User: The target is a DUF1904 domain-containing protein from Vagococcus: MPRFIFKNIPVDEVKKLSQELVAKSAEIIDCPEDWITFEHIENKIFFQQTEVTSDSIFLEISWFKRSQDVQDKLATYLYNTLNTTYNQEKEITLIFNTLEEANYYEDGKNFI

The starting antibody Fv is: VH: EVKLHQSGAELVNPGASVKISCKAPGYSYTIFHREWVKQRPGHGLEWIGEIELKEGIPNYNEKFKDKATFTADTSSNTAYMQLSSLTSDDSAVYYCAKLINGYWGQGTTVTVSS VL: DIELTQSPSSMYASLGERVTITCKASQDVRFLLNWFQQKPGKSPKTLIYHAENLEDGVPSRFSGSGSGQDYSLIISSLEFEDMGIYYCLQDKSYPLTFGGGTKLELK

Predicted structure:
Amino acid sequence: MPRFIFKNIPVDEVKKLSQELVAKSAEIIDCPEDWITFEHIENKIFFQQTEVTSDSIFLEISWFKRSQDVQDKLATYLYNTLNTTYNQEKEITLIFNTLEEANYYEDGKNFI
Amino acid sequence: EVKLHQSGAELVNPGASVKISCKAPGYSYTIFHREWVKQRPGHGLEWIGEIELKEGIPNYNEKFKDKATFTADTSSNTAYMQLSSLTSDDSAVYYCAKLINGYWGQGTTVTVSS
Amino acid sequence: DIELTQSPSSMYASLGERVTITCKASQDVRFLLNWFQQKPGKSPKTLIYHAENLEDGVPSRFSGSGSGQDYSLIISSLEFEDMGIYYCLQDKSYPLTFGGGTKLELK
Repeated sequence: MPRFIFKNIPVDEVKKLSQELVAKSAEIIDCPEDWITFEHIENKIFFQQTEVTSDSIFLEISWFKRSQDVQDKLATYLYNTLNTTYNQEKEITLIFNTLEEANYYEDGKNFI
Repeated sequence: EVKLHQSGAELVNPGASVKISCKAPGYSYTIFHREWVKQRPGHGLEWIGEIELKEGIPNYNEKFKDKATFTADTSSNTAYMQLSSLTSDDSAVYYCAKLINGYWGQGTTVTVSS
Repeated sequence: DIELTQSPSSMYASLGERVTITCKASQDVRFLLNWFQQKPGKSPKTLIYHAENLEDGVPSRFSGSGSGQDYSLIISSLEFEDMGIYYCLQDKSYPLTFGGGTKLELK
């Protein structure tokens, strides 16, 4: 279940992106669209007392790992789409967090 | 490096149907989307559509909606395309593919006799 | 449907020559433009994905560029093994569509 976790993006924008990104992301990941969730996380970022929250976008993807080829294709798609959406005005960081099936539980059961 | 394996060449009569299979290797990761591509001499490549294997949900190119029917057998990791009411225009090489990943089958030649 | 117009439809080139093949889309495809090579009797092979990204195992003499509606495939120094037919594909919108192809032959 790939989780797209957006930090420093307003909730209304995450809602719009959830519709824009889902189809192509599902094709690249090679999964059904209903496996992908989009989350909004509100946070604040500081450089030496200066808040810089609005200067950057962080997107974290938590998933059961695919090949490096798939990861690179998804990263390229997401970066280019976000970069275009924000007119190249935001710093964009993509982070992939690999989930282990033994560490992932739904309804009290892991995915082993 | 994933190679899709297609069923063999078909010689068929006009008006008949043919069913082409597309199997991913058993040791391969699950490939949930299978796409179909038609190639005729002088007509290049045409995308026929795709099927999502988990739910068996097809997405057809409108041009082929009355020609092609997609099915899948998830347990064998196999997708199928049936071509119906065959005419000479259906004589082509048919590929199954996962285009973004660069996976292609070897192609299946369908020849509709006159 | 998004139409892709490839230019030229065929060409002759000499070994070591720089070759450029273009693909023009009828609508903005936002970098979702891919390039394939097909040699006689073989299945197509992916060269470039998302306009400019080289597929693993493809020689570095191949490159892609472009944005919006205008895209190019470039072979920096043509080799004998590069003969074949080149296709572009857009995967921005359904149905997916291919260009008409460019046949590349040795002069």

Where does it sit?

Advisor: It is modelled across two stretches of the target, Glu20 to Trp35 and Asp69 to Thr81, both helical apart from a loop at Asp30, Cys31 and Pro32. All structures and binding effects here are computed, not measured. Numbering is sequential along each chain. Antibody residues carry a heavy-chain or light-chain label, and the rest are the target's.

User: Heavy-chain Ile100 rests against Ile28 and hydrogen-bonds to Lys73 through its backbone, while light-chain Asp91 salt-bridges Lys24. Would heavy-chain I100V + light-chain D91S make the binder better?

Advisor: Probably not; it looks worse than the start, with no reliable docking position. Less hydrophobic contact or the loss of a charge partner for Lys24 could be responsible.

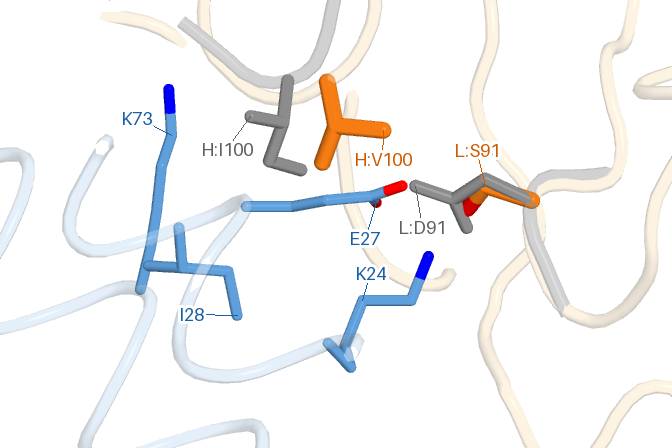
Heavy-chain I100V + light-chain D91S overlaid on the earlier pose near Lys24, Ile28 and Lys73, with old side chains gray, new ones orange and target residues blue. Here and below, any dashes link polar atoms that lie close in one sampled model; the text follows the consensus of the predictions, so the two can differ.

User: Heavy-chain Phe32 lies against Asp30 and Trp35, and light-chain Tyr49 against Lys73. Verdict on heavy-chain F32R + light-chain Y49D?

Advisor: Strongly detrimental, by prediction. The variant has no dependable pose. Both replacements trade a ring for a charge, which may suit these packing positions poorly.

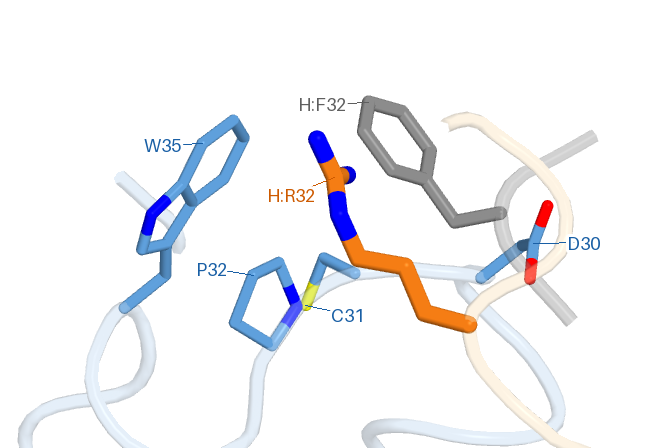
Heavy-chain F32R beside Asp30, Cys31, Pro32 and Trp35.

User: Returning to the light-chain residues facing Lys73 and Lys24, any binding benefit from Y49L + D91S?

Advisor: None. It's a large predicted liability, and its placement is again uncertain. Losing the ring, the salt bridge or both may explain it.

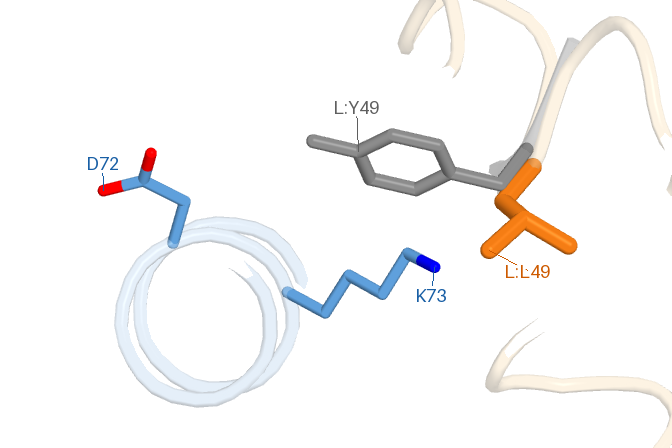
Light-chain Y49L overlaid on the earlier pose near Asp72 and Lys73.

User: Light-chain Phe31 touches Tyr77, Asn80 and Thr81, and heavy-chain Phe32 covers Asp30 and Trp35. Would heavy-chain F32M + light-chain F31Y help?

Advisor: Probably not; it looks unchanged, so the start remains the running best. The methionine keeps the backbone hydrogen bond to Asp30 and meets Pro32 instead of Trp35, while the tyrosine touches only Asn80. A new salt bridge from heavy-chain Lys98 to Asp30 may offset the lost contacts.

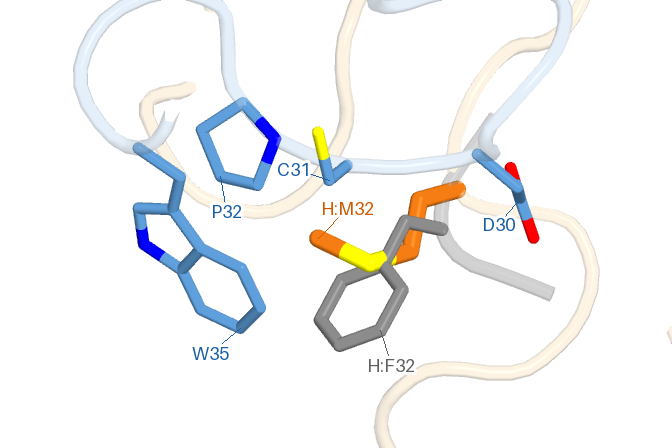
Heavy-chain F32M beside Asp30, Pro32 and Trp35.

User: Verdict on light-chain F31L alone, replacing the ring against Tyr77, Asn80 and Thr81?

Advisor: Neutral in the prediction, and not kept. Leucine retains only the Asn80 contact, suggesting that the ring's other contacts are dispensable.

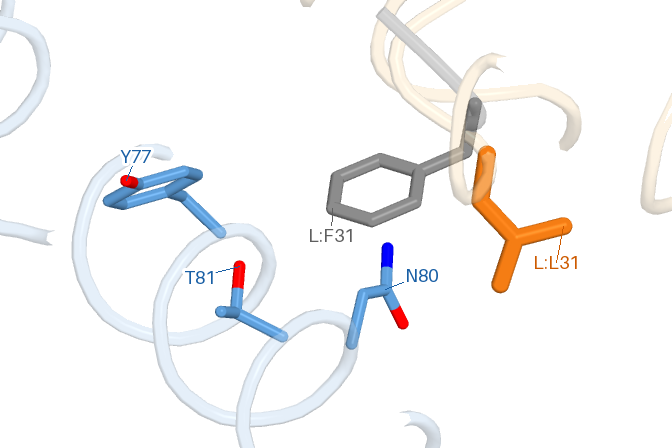
Light-chain F31L near Tyr77, Asn80 and Thr81.

User: Light-chain Leu96, in CDR-L3, has no consistent target contact. Any binding benefit from L96W?

Advisor: Yes, a predicted benefit, and it becomes the running best. The tryptophan reaches Glu27, which heavy-chain Ile100 now also packs against. The larger ring probably fills space that leucine leaves empty.

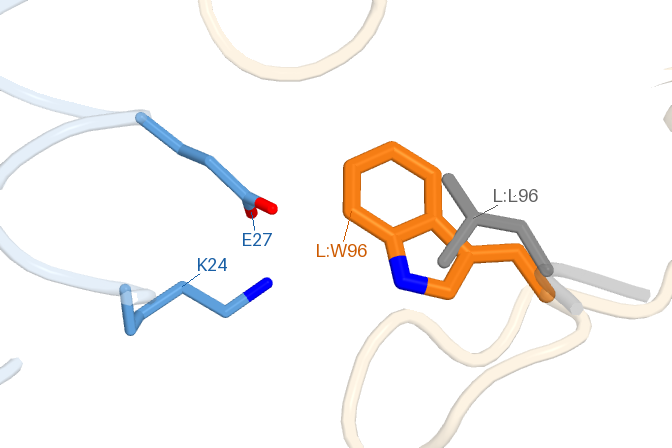
Light-chain L96W near Lys24 and Glu27.

User: Heavy-chain Phe32 now spans Asp30, Cys31, Pro32 and Trp35, and light-chain Leu32 touches Tyr77. Would heavy-chain F32N + light-chain L32Y improve things?

Advisor: Probably not; it looks far worse, without a trustworthy pose. Asparagine may be too small and polar to cover the loop, or tyrosine may crowd Tyr77.

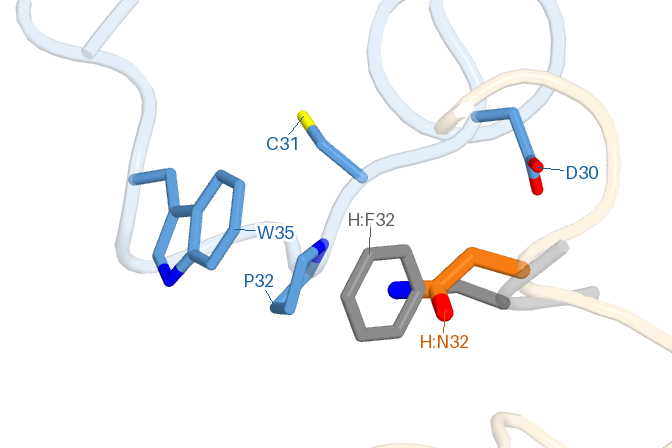
Heavy-chain F32N overlaid on the earlier pose near Asp30, Pro32 and Trp35.

User: Heavy-chain Ile31 grazes Asp30. Light-chain Glu55 salt-bridges Lys73 but sits near the like-charged Asp69. Verdict on heavy-chain I31V + light-chain E55N?

Advisor: Detrimental, as modelled. Valine still only grazes Asp30. Asparagine reduces the salt bridge to a hydrogen bond, and heavy-chain Ile100 loses its backbone bond to Lys73. Holding that lysine may matter more than relieving repulsion from Asp69.

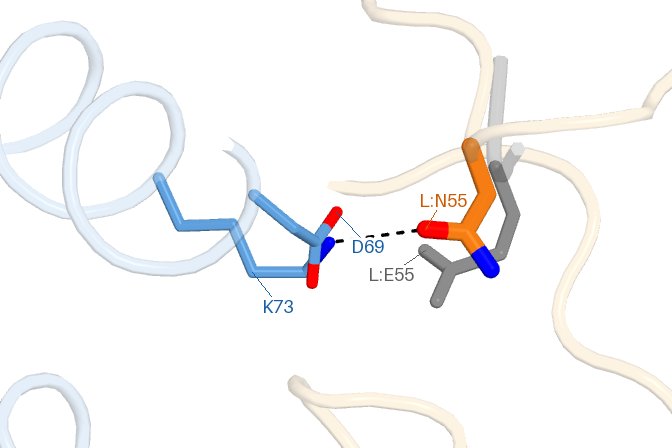
Light-chain E55N near Asp69 and Lys73.

User: Heavy-chain His33 contacts Ala26 and Glu27 and hydrogen-bonds to Asp30, while heavy-chain Glu55 lies near the like-charged Asp34. Any binding benefit from heavy-chain H33Y + E55Y?

Advisor: Yes, a predicted benefit, and both join the running best. Heavy-chain Tyr33 keeps the packing and the backbone bond to Asp30, while its side chain now bonds to the Cys31 backbone. Heavy-chain Tyr55 rests on Pro32 and Asp34 and hydrogen-bonds to the latter. Turning repulsion into a bond plausibly helps, though either replacement could carry the gain.

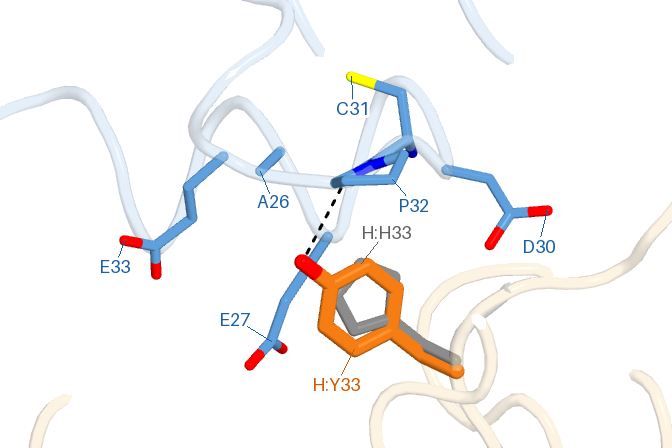
Heavy-chain H33Y near Ala26, Glu27, Asp30 and Cys31.

User: Heavy-chain Tyr33 now covers Ala26, Glu27 and Asp30, and light-chain Asp56 sits near Asp69. Would heavy-chain Y33R + light-chain D56Y be better?

Advisor: Probably not; it looks worse. Arginine bonds to the Ala26 and Cys31 backbones but stops packing against Asp30, and forms no salt bridge. The new tyrosine touches Asp69 and hydrogen-bonds to Asp72. The lost ring beside Asp30 may outweigh these additions.

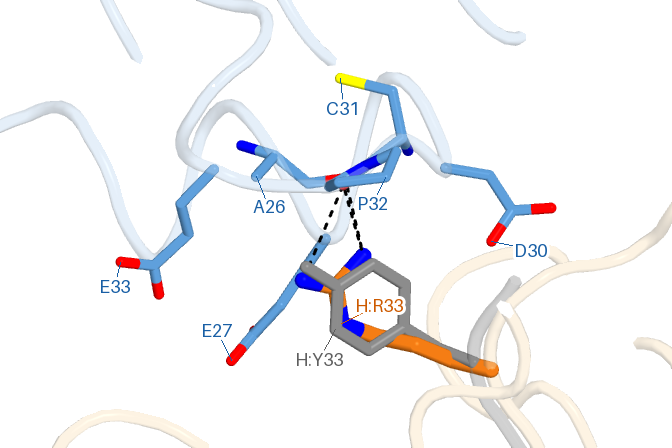
Heavy-chain Y33R near Ala26, Glu27, Asp30 and Cys31.

User: In the running best, light-chain Phe31 rests only on Asn80. Verdict on F31G?

Advisor: Predicted to be detrimental. Glycine hardly reaches Asn80. Since leucine is tolerated, the position probably needs some bulk, or suffers from glycine's flexibility.

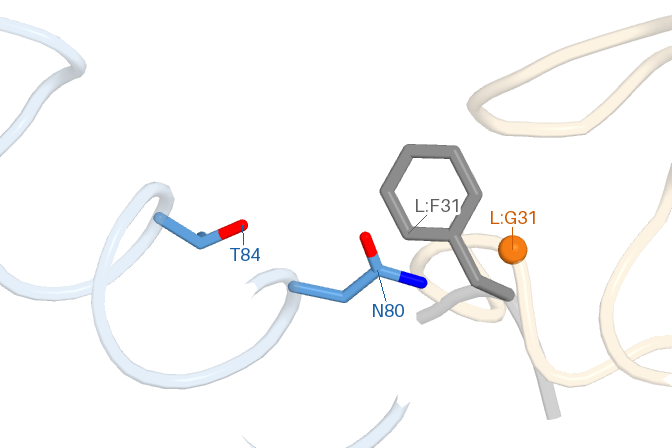
Light-chain F31G near Asn80 and Thr84.

User: In CDR-H3, heavy-chain Ile100 packs against Glu27 and Ile28, and heavy-chain Asn101 brushes Val70 and Lys73. Any binding benefit from I100T + N101R?

Advisor: No benefit and no harm are predicted, so neither is kept. Threonine preserves the contacts and adds a bond to the Glu27 backbone. Arginine salt-bridges Asp69 and touches Val70. The cost of shielding polar groups from water may cancel these gains.

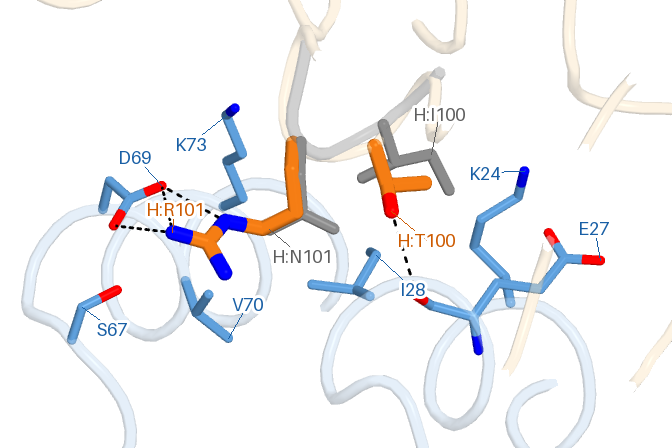
Heavy-chain I100T + N101R near Glu27, Ile28, Asp69, Val70 and Lys73.

User: Heavy-chain Lys54 touches Pro32. Light-chain His50 touches Lys73 and Tyr77 and hydrogen-bonds to Thr76. Would heavy-chain K54I + light-chain H50L help?

Advisor: Probably not; it looks unchanged, and the running best stands. Isoleucine adds Trp35, but heavy-chain Phe32 loses Cys31, Pro32 and Trp35. Leucine packs against Thr76 and Tyr77 without the hydrogen bond. Contacts seem mostly to be redistributed.

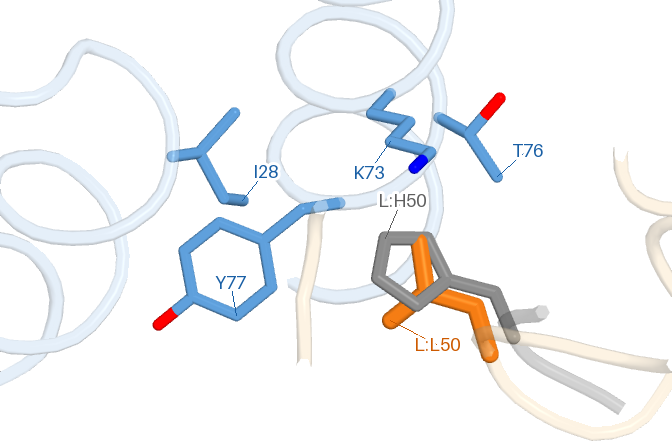
Light-chain H50L near Lys73, Thr76 and Tyr77.

User: Heavy-chain Phe32 covers the Asp30 loop and Trp35, and light-chain Tyr49, a framework residue, meets Lys73. Verdict on heavy-chain F32Y + light-chain Y49F?

Advisor: Beneficial, by prediction, and both are carried forward. The tyrosine keeps the same contacts, while the phenylalanine adds Ile28. A ring without a hydroxyl may suit that hydrophobic neighbor, though this variant cannot separate the two effects.

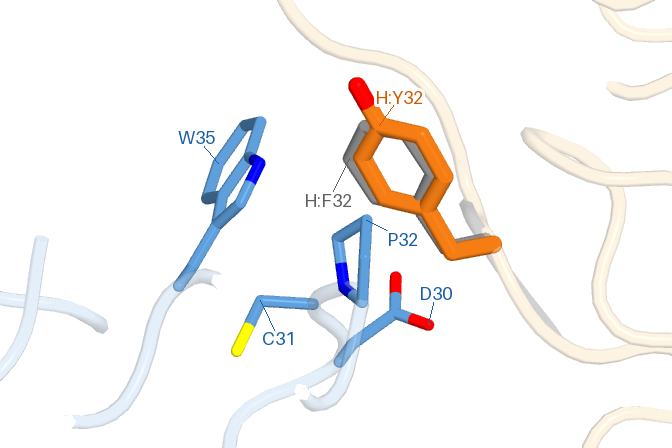
Heavy-chain F32Y beside Asp30, Cys31, Pro32 and Trp35.

User: Light-chain Phe31 touches Tyr77 and Asn80 here, and light-chain Phe49 touches Ile28 and Lys73. Any binding benefit from F31M + F49Y?

Advisor: None. It's a predicted liability. Methionine keeps only Asn80, and the restored tyrosine loses Ile28. Reduced hydrophobic packing at either position could be the cause.

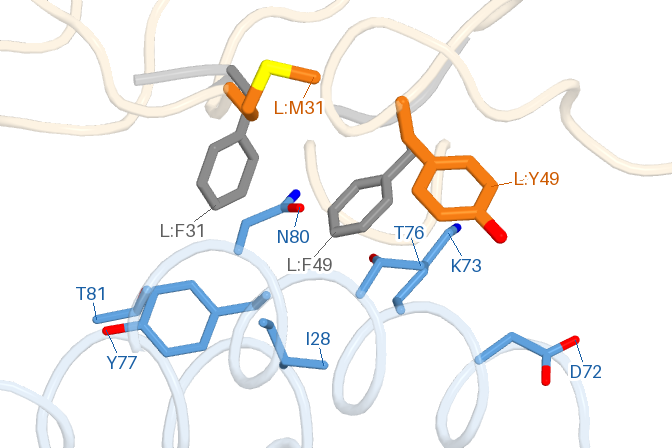
Light-chain F31M + F49Y near Ile28, Lys73, Tyr77 and Asn80.

User: Heavy-chain Gly102 makes no lasting contact. Light-chain Asn53 skims Thr76, light-chain Asp56 is near Asp69, and light-chain Tyr94 hydrogen-bonds to Glu27. Would heavy-chain G102D + light-chain N53G + light-chain D56K + light-chain Y94F make the binder better?

Advisor: Probably, yes, and all four enter the running best. The new aspartate and glycine have no regular target contact, the lysine only brushes Asp69, and the phenylalanine gives up the Glu27 bond. Less repulsion near Asp69 may help, but the contacts don't clearly explain the gain.

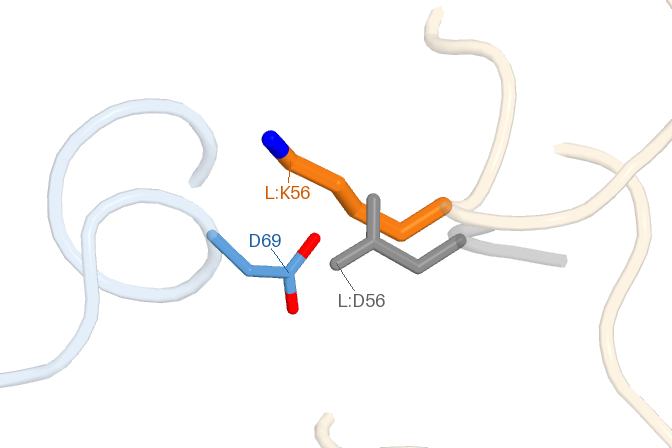
Light-chain D56K near Asp69.

User: Heavy-chain Lys54 still touches Pro32, and light-chain Phe49 still meets Ile28 and Lys73. Verdict on heavy-chain K54Y + light-chain F49Y?

Advisor: Neutral, as computed, and not kept. Heavy-chain Tyr54 adds Trp35, while light-chain Tyr49 again loses Ile28. The two may offset each other, or both may matter little.

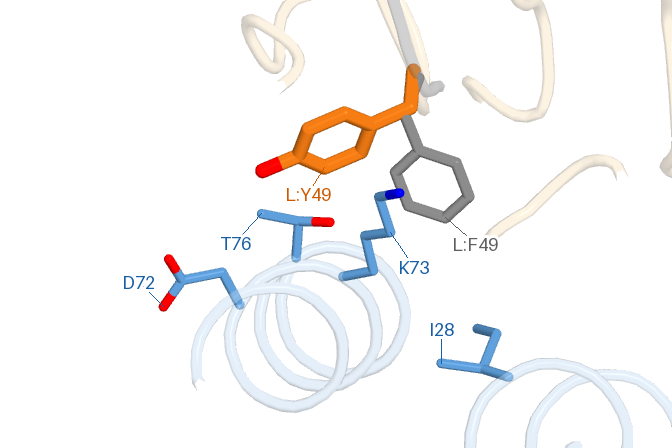
Light-chain F49Y near Ile28, Asp72, Lys73 and Thr76.

User: Which design is best overall?

Advisor: It combines heavy-chain F32Y + H33Y + E55Y + G102D with light-chain Y49F + N53G + D56K + Y94F + L96W. It is predicted to be far better than the start, with a confidently modelled interface.

Its sequence is: VH: EVKLHQSGAELVNPGASVKISCKAPGYSYTIYYREWVKQRPGHGLEWIGEIELKYGIPNYNEKFKDKATFTADTSSNTAYMQLSSLTSDDSAVYYCAKLINDYWGQGTTVTVSS VL: DIELTQSPSSMYASLGERVTITCKASQDVRFLLNWFQQKPGKSPKTLIFHAEGLEKGVPSRFSGSGSGQDYSLIISSLEFEDMGIYYCLQDKSFPWTFGGGTKLELK

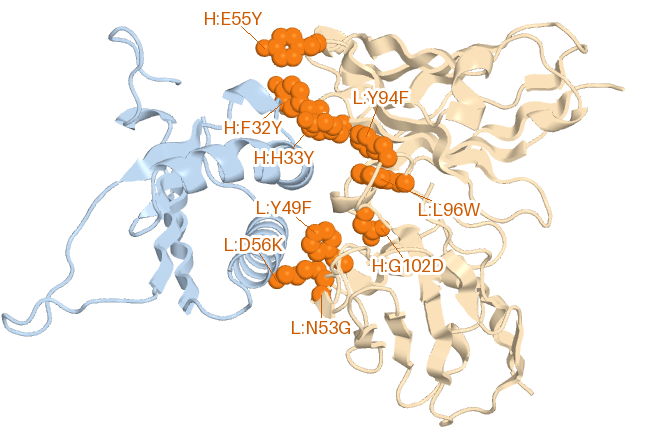
The final complex, with the target pale blue, the binder pale orange and side chains differing from the start as orange spheres.

User: What does this target want from a binder?

Advisor: The predictions favor aromatic cover from Ala26 to Trp35. Heavy-chain Tyr32 and Tyr33 lie along the Asp30 loop, heavy-chain Tyr55 bonds to Asp34, and light-chain Trp96 packs against Glu27, the only gain traced to a single replacement. Ile28 sits against hydrophobic heavy-chain Ile100 and light-chain Phe49.

They also favor keeping acidic partners for the target's lysines, light-chain Asp91 for Lys24 and light-chain Glu55 for Lys73, while removing acids at heavy-chain 55 and light-chain 56, which face Asp34 and Asp69. Light-chain 31 suits a bulky side chain such as phenylalanine or leucine.

They argue against glycine at light-chain 31 and, on evidence from paired replacements only, against arginine or asparagine at heavy-chain 32, arginine at heavy-chain 33, and losing the ring at light-chain 49.